Substitutions in a minibinder against a bacterial glyoxalase-family protein

The target is a bacterial glyoxalase/fosfomycin resistance/dioxygenase domain-containing protein.

Target sequence: MKFKMSPNVAVRTQRQFEKAVEFYSNVLGFKNRSTDPDLADFDANPINLFVLEDDEFRGPVMELFVEDLDKAREYLEANGCKILRWRGRGQDCYVEDPFGVRFNVWEQKD

Starting binder sequence: DEELRRRLREIFGEDNTPELEELMRKLIEIRRSIPNEERGLLLLIAIRHAAREVFGEVQPRDKIQQVYLLL

Computed backbone of the complex, before any changes:
């Protein structure tokens, strides 16, 4: 099973979206490319930083690319990962590894 | 891309509108400009912004997801 990461990081804010947007914009000074009611896009070169409202989760979620989403889920569960949310291709597929790091798993071929 | 146009008509329920044509042009540029290794949330959000610009309002998440799966 082959895994790759992306330069994208999502920060889930657990009902604190507006405070988080103000922090990354005004305290850290990242350029805000756009802000919607539930999503803010920041240029935090060398990464893309996305701040998202979420009722359940708080904190960073990194991205993993896999060739087969279902096989990756089985493999990750067999190797100590916990499934936090699994909504399918193109939606949130979150796991937490045994060390507390969270990933959104995206299916990508090529 | 005729397949892309056909699928966009299905997703948004519109046929041969200026908005659909503009969206298609934006999506072709997005697909070309975002390398595979950077996709994921970056691609999804670029699609969401393009659709908002074309239709004047944020589109439903399920429609944005469907467009993502086309690209």
């Amino acid at each position: 099973m082959k895994f790759k990461m992306s330069p994208n990081v999502a920060v889930r804010t657990q009902r604190q979206f507006e405070k988080a947007v103000e922090f990354y914009s005004n305290v850290l000074g990242f350029k805000n490319r756009s802000t919607d009611p539930d999503l803010a896009d920041f240029d935090a070169n060398p990464i893309n930083l996305f701040v998202l409202e979420d009722d359940e989760f708080r904190g960073p979620v990194m991205e993993l690319f896999v060739e087969d989403l279902d096989k990756a889920r089985e493999y990750l569960e067999a190797n100590g990962c916990k499934i936090l949310r699994w909504r399918g291709r193109g939606q949130d597929c979150y796991v937490e590894d045994p060390f507390g790091v969270r990933f959104n798993v995206w299916e990508q071929k090529d | 891309d005729e397949e892309l146009r056909r699928r966009l008509r299905e997703i948004f329920g519109e046929d041969n509108t200026p908005e659909l044509e503009e969206l298609m042009r934006k999506l072709i540029e997005i697909r070309r400009s975002i390398p595979n290794e950077e996709r994921g949330l970056l691609l999804l959000i670029a699609i969401r912004h393009a659709a908002r610009e074309v239709f004047g309002e944020v589109q439903p998440r399920d429609k944005i997801q469907q467009v993502y799966l086309l690209l």

Every structure and every effect on binding described here is a computational prediction, and none has been measured.

1. For the L44E mutant, predicted binding to the target is essentially unchanged. Position 44, in helix 3 of the binder, rests against target W106 as either leucine or glutamate, which suggests that the carbon stem of glutamate can stand in for leucine. Elsewhere, binder R61 gains a salt bridge to target D92, while binder Y68 leaves target G90. The starting design remains the current lead.

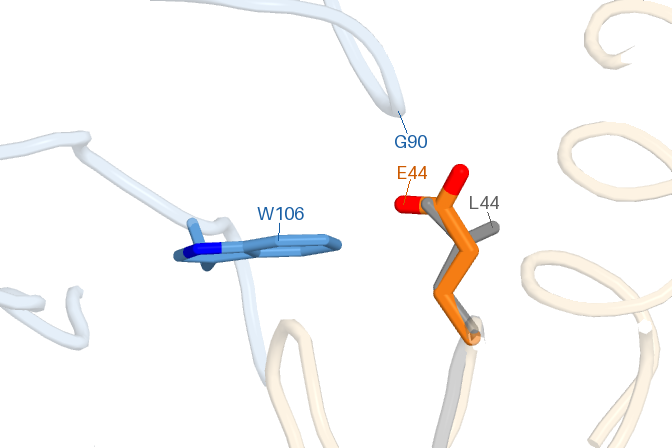
The L44E substitution with target G90 and W106, showing the old side chain in gray, the new one in orange and the target's residues in blue. The close-ups each come from a single predicted structure, whose polar contacts are dashed; some don't hold up in repeat predictions, and the text doesn't count them.

2. The substitution modeled here is G40R, and it appears to impair binding. Binder G40, in the loop before helix 3, only grazes target N8, E63, F65 and W106. The mutant cannot be placed reliably on the target, so crowding by the long arginine is a plausible cause but only an inference.

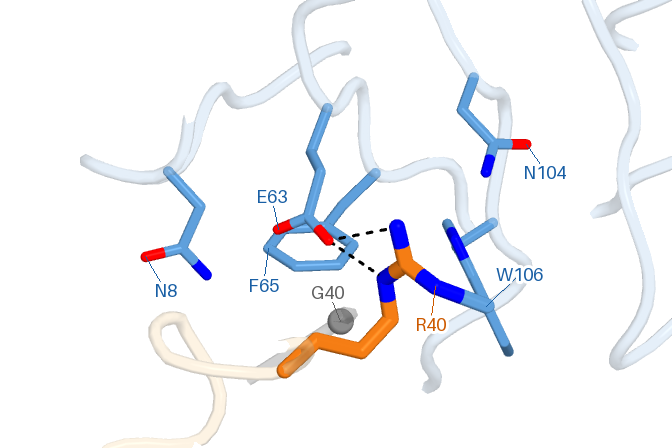
The G40R substitution with target N8, E63, F65, N104 and W106.

3. With L42R, binding is expected to increase greatly relative to the current lead. In helix 3, the leucine lies against target N48 and F50; arginine keeps the F50 contact and approaches the like charge of target R33. Binder E38 gains a hydrogen bond to target N48, and binder H49 moves its hydrogen bond from target S34 to D36, although binder R39 loses its backbone bond to target N8. These neighboring adjustments may explain the gain better than the arginine's own contacts do. L42R is carried forward.

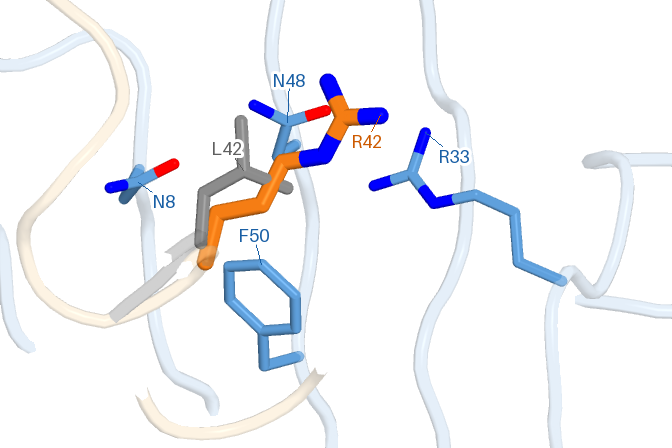
The L42R substitution with target N8, R33, N48 and F50.

4. Together, V58I and D62L are predicted to compromise affinity. Binder loop position 58 touches target P37 as either valine or isoleucine. In helix 4, D62 has no lasting partner, and its replacement merely brushes target Q91. A leucine with little to bury against may be costly, but the contacts do not single out either substitution.

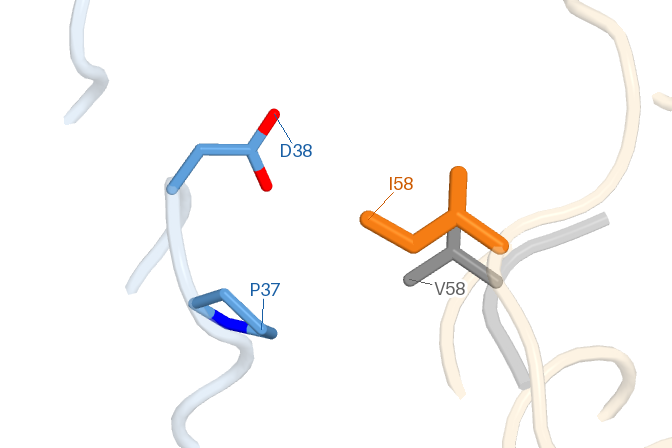
The V58I substitution with target P37 and D38.

5. Against the target, the R52Y mutant is computed to perform better than the current lead. Arginine at this helix 3 position lies along target D36 and P37 and forms a salt bridge with D36. Tyrosine covers the same residues without the charge, and binder R48 also loses its bridge to D36. Aromatic rings often sit well against proline, and that fit may be worth more here than the ion pairs. R52Y is retained.

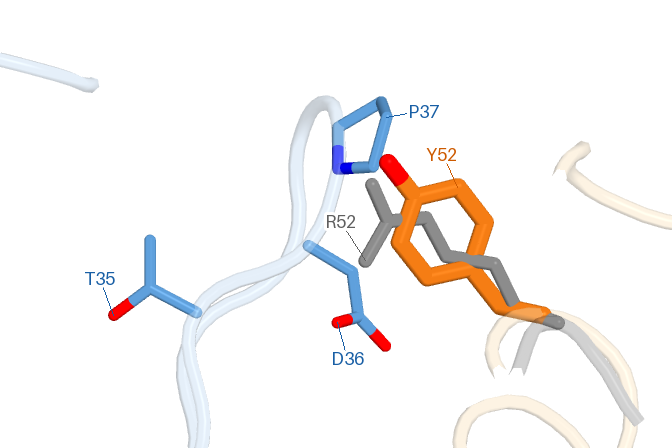
The R52Y substitution with target T35, D36 and P37.

6. For the L41N mutant, modeled binding stays much as it is. Binder L41, at the start of helix 3, contacts target F50 and W106 while its backbone hydrogen-bonds to target E63. Asparagine preserves all of this and adds a side-chain hydrogen bond to E63, which may only repay the cost of taking an amide out of water. The current lead keeps its leucine.

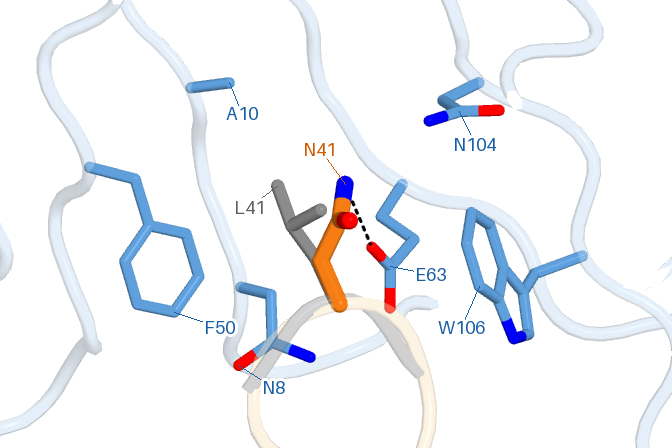
The L41N substitution with target N8, A10, F50, E63, N104 and W106.

7. When L41M is modeled, it appears to leave binding unaffected. The flexible methionine retains the leucine's contacts, including the backbone hydrogen bond, and also reaches target A10 and E63 with its side chain. Broader contact at this position seems to bring no net benefit, and the substitution is not kept.

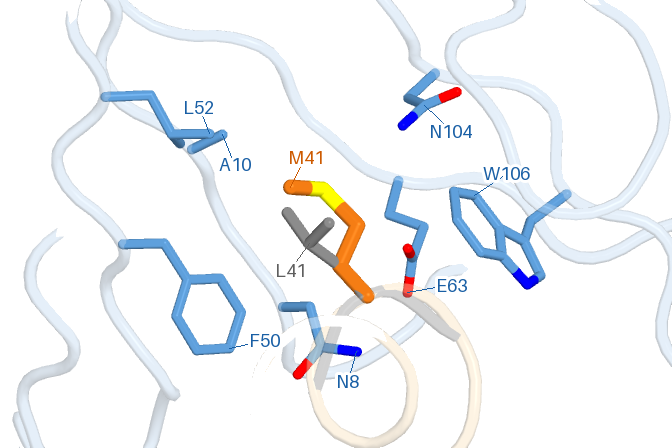
The L41M substitution with target N8, A10, F50, L52, E63, N104 and W106.

8. Once L41P and L69D are combined, binding is expected to decrease relative to the current lead. Proline has no amide hydrogen to donate, and binder position 41 loses its backbone bond to target E63, as well as its contact with target F50. In helix 4, D69 replaces packing against target R89 with a salt bridge, while binder Q65 lets go of target R89 and G90. The missing backbone bond is a reasonable suspect, although neither substitution is tested alone.

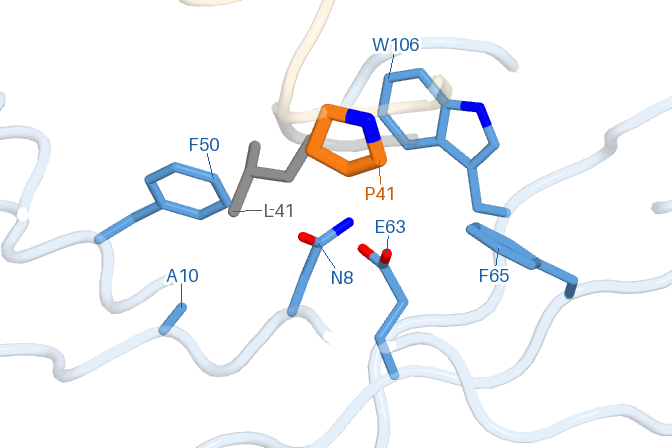
The L41P substitution with target N8, A10, F50, E63, F65 and W106.

9. The R42A substitution lowers predicted affinity for the target. Alanine still touches target F50 but cannot lie along target R33 as arginine does. The hydrogen bond from binder E38 to target N48, which appears with L42R, also disappears. This pattern suggests that arginine helps to organize its surroundings despite the nearby positive charge.

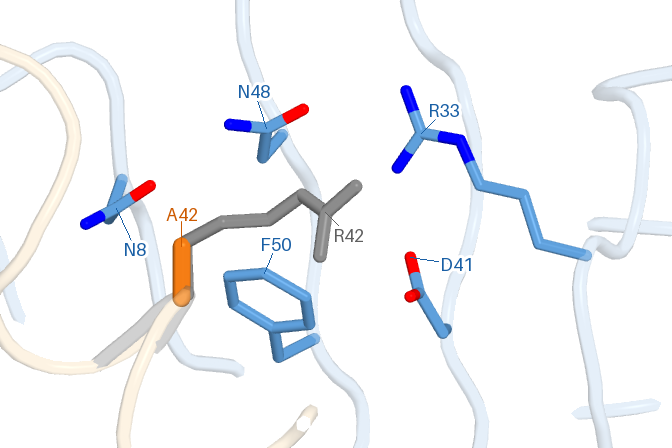
The R42A substitution with target N8, R33, D41, N48 and F50.

10. The N36Q mutant is predicted to perform on par with the current lead. In the binder loop before helix 3, N36 hydrogen-bonds through its backbone to target Q108, whereas the longer glutamine bonds to the backbone of target K109. The exchange seems to be an even one, and N36 stays.

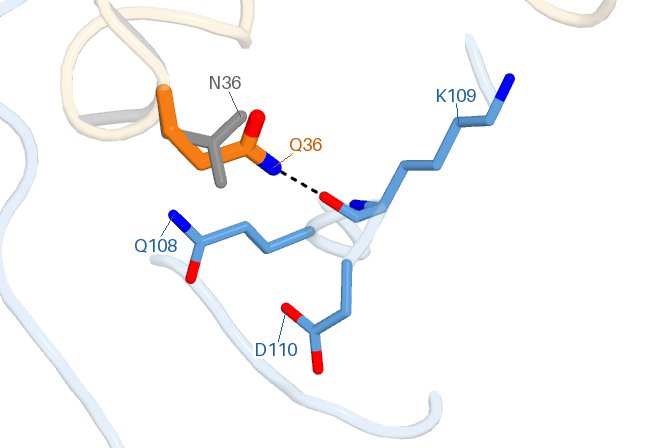
The N36Q substitution with target Q108, K109 and D110.

11. For the H49N mutant, predicted binding deteriorates sharply. Binder H49, in helix 3, sits against target S34 and D36 and hydrogen-bonds to D36; the smaller asparagine offers only a hydrogen bond to S34. Binder R48 and V58 both lose their hold on target P37. New salt bridges from R48 to target D36 and D38 apparently cannot make up for the fit of the imidazole ring.

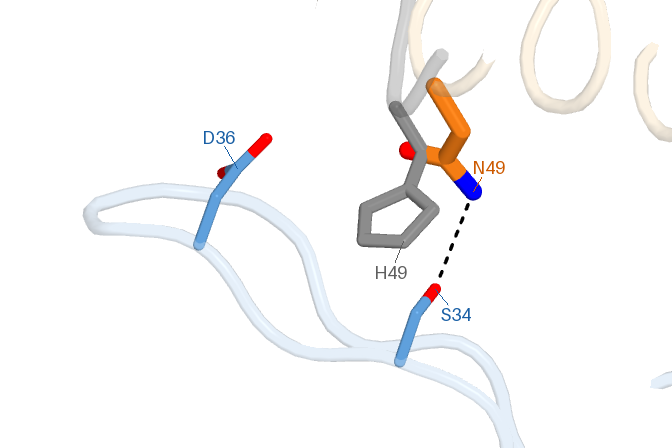
The H49N substitution with target S34 and D36.

12. This mutant pairs E37L with H49R, and in the model it appears to impair binding severely. Binder E37 is a loop residue that only skims target K4, P7, F65 and Q108, whereas binder H49 is closely engaged with target S34 and D36. No dependable bound structure emerges for the mutant, so contacts cannot explain the loss or divide it between the substitutions.

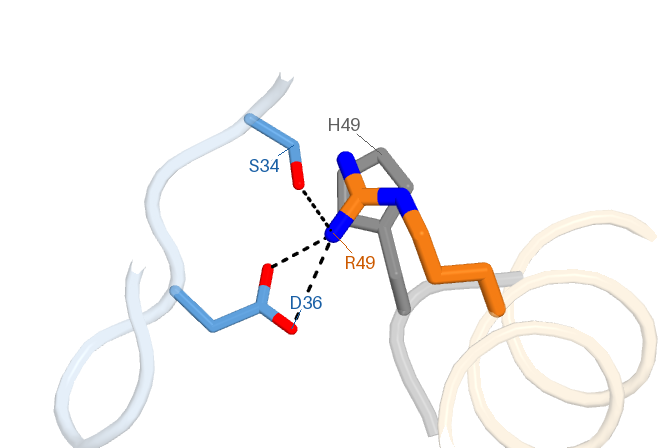
The H49R substitution with target S34 and D36.

13. With L44W and I45A together in helix 3, binding is expected to increase relative to the current lead. Tryptophan keeps the contact with target W106 and extends to target L39, while alanine still meets target L39 and F50 but gives up target D41. Binder R39 regains its backbone bond to target N8, and binder L41 and Y68 lose, respectively, packing and a hydrogen bond with W106. The smaller side chain may make room for its larger neighbor, though the gain can be assigned only to the pair. Both are carried forward.

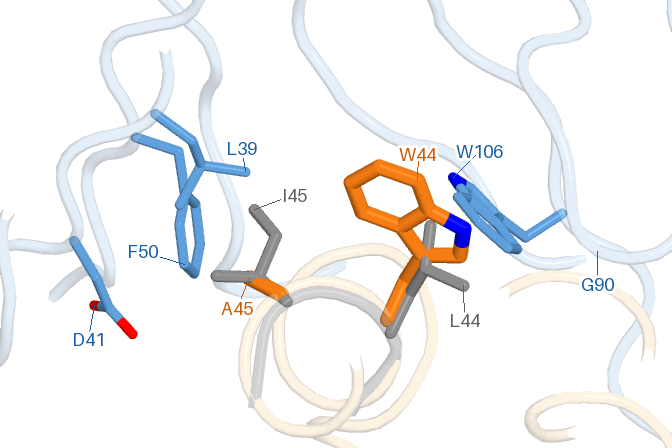
The L44W and I45A substitutions with target L39, D41, F50, G90 and W106.

14. On its own, H49R is computed to compromise affinity. Arginine remains against target S34 and D36, hydrogen-bonds to S34, and forms salt bridges with target D36 and D41, while binder R42 slips off target R33. The new contacts look favorable and do not readily explain the result. Taken with H49N, they suggest that the shape of histidine matters more here than complementary charge.

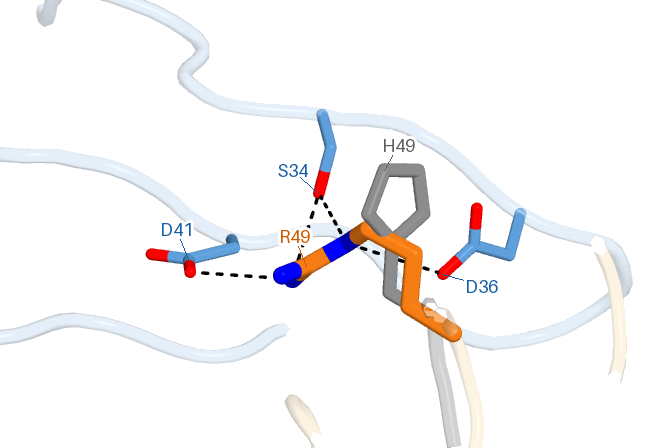
The H49R substitution with target S34, D36 and D41.

15. Against the target, the L41K mutant is predicted to perform about as well as the current lead. Lysine keeps the backbone bond to target E63 and the contacts with target N8 and F50, but loses target A10. It forms a salt bridge with target D92, perhaps offset by repulsion from target R12 and by the loss of binder E38's backbone bond to N8. L41 is retained.

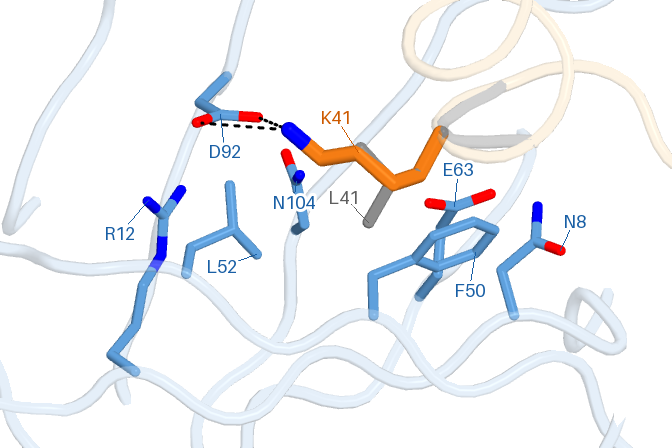
The L41K substitution with target N8, R12, F50, L52, E63, D92 and N104.

16. For the G40F mutant, modeled binding deteriorates. Where the binder's loop glycine makes only glancing contact, phenylalanine presses against target S6, F65, W106 and Q108. The added contact does not account for the decline. One possibility is that the loop relies on the small size of glycine, or on backbone angles that other residues adopt less easily.

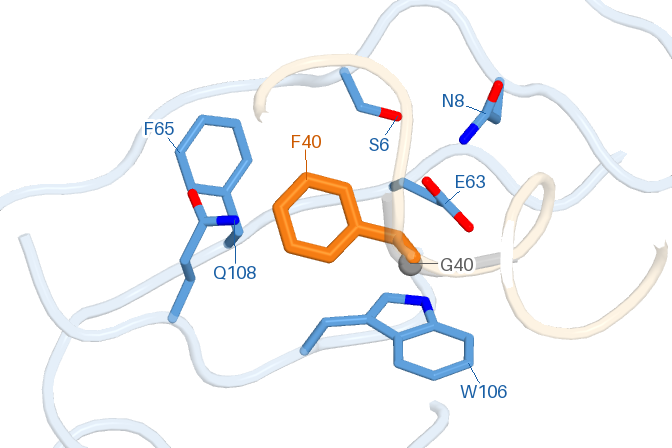
The G40F substitution with target S6, N8, E63, F65, W106 and Q108.

17. The case modeled here is D62H, which appears to leave binding unaffected. In helix 4 of the binder, the aspartate is only just within reach of target Q91, and histidine finds no consistent partner. The position seems peripheral to the interface, and the current lead is unchanged.

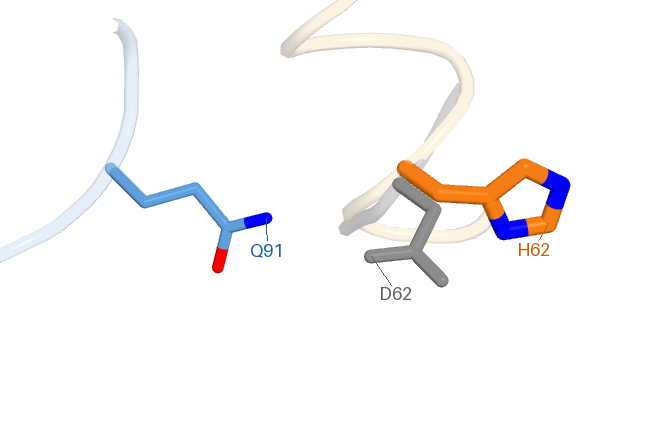
The D62H substitution with target Q91.

18. Once G40Y is introduced, binding is expected to fall below that of the current lead. Unlike glycine, tyrosine settles against target E63, F65 and W106 and makes a backbone hydrogen bond to E63. However, binder N36 and R39 lose their backbone bonds to target Q108 and N8, respectively, and binder W44 parts from target L39. A bulky residue here seems to gain its contacts at the expense of its neighbors.

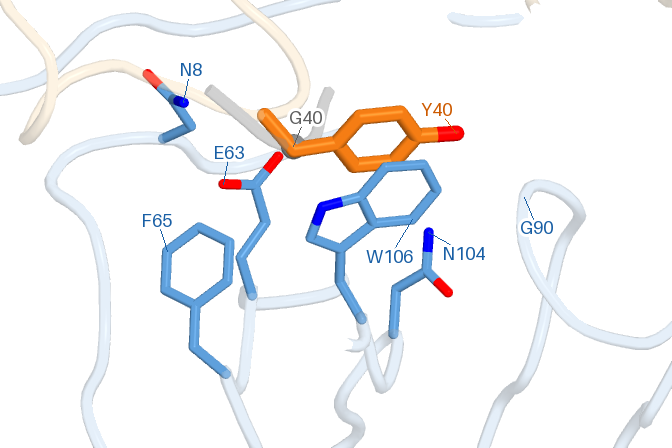
The G40Y substitution with target N8, E63, F65, G90, N104 and W106.

19. The A45M substitution reduces predicted affinity. Methionine meets target L39 and F50 just as alanine does, but binder W44 no longer reaches L39, even as binder L41 returns to target W106. This supports the inference that a small residue at position 45 lets the adjacent tryptophan settle into place.

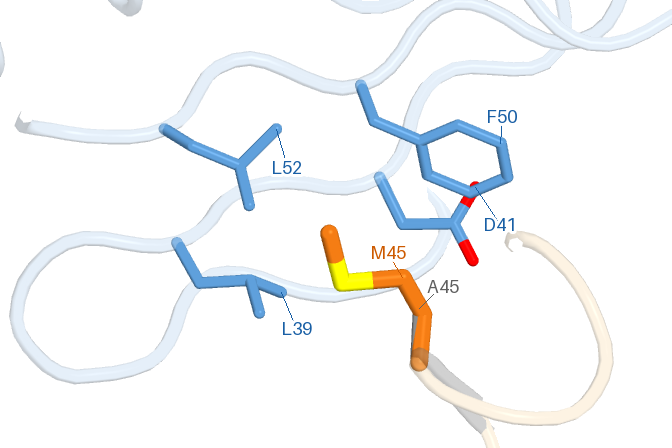
The A45M substitution with target L39, D41, F50 and L52.

The best design overall is mutant 13, which carries L42R, L44W, I45A and R52Y. It is predicted to bind far better than the starting design, and its interface is modeled with confidence.

Final binder sequence: DEELRRRLREIFGEDNTPELEELMRKLIEIRRSIPNEERGLRLWAAIRHAAYEVFGEVQPRDKIQQVYLLL

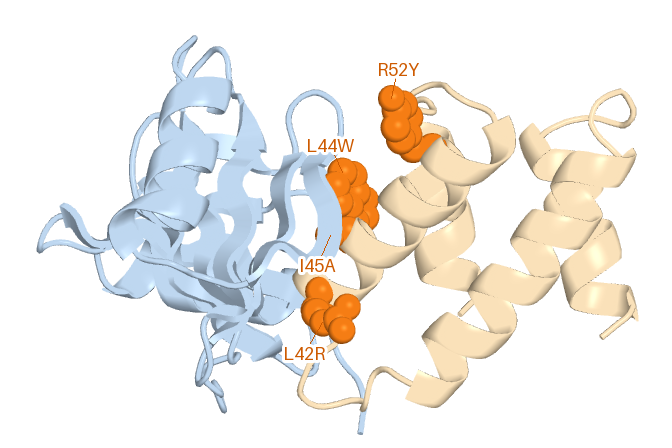
The whole final complex, with the target in pale blue, the binder in pale orange and the side chains that differ from the start as orange spheres.

The predictions favor a binder whose helix 3 carries the interface through well-fitted side chains. They prefer arginine at position 42, against target R33, N48 and F50; histidine at 49, hydrogen-bonded to target D36; and tyrosine at 52, over target D36 and P37. They also favor tryptophan at 44, spanning target L39 and W106, in combination with a small alanine at 45. Binder position 41 accepts hydrophobic, polar or positively charged side chains, and every tolerated one preserves the backbone bond to target E63.

On either side of this helix, binder N36, E38 and R39 make backbone bonds to target Q108 and N8, while binder Q65, Y68 and L69 cover target R89, G90, Q91 and W106. Side-chain preferences at these flanking positions remain largely untested.

The predictions argue against bulky replacements for binder G40, alanine at 42, methionine at 45 beside the tryptophan, and asparagine or arginine at 49. Proline at 41 and leucine at 62 are suspect too, though each appears only alongside another substitution. Added salt bridges are no reliable guide: in these models, the target favors complementary shape and well-placed hydrogen bonds over extra charge pairing.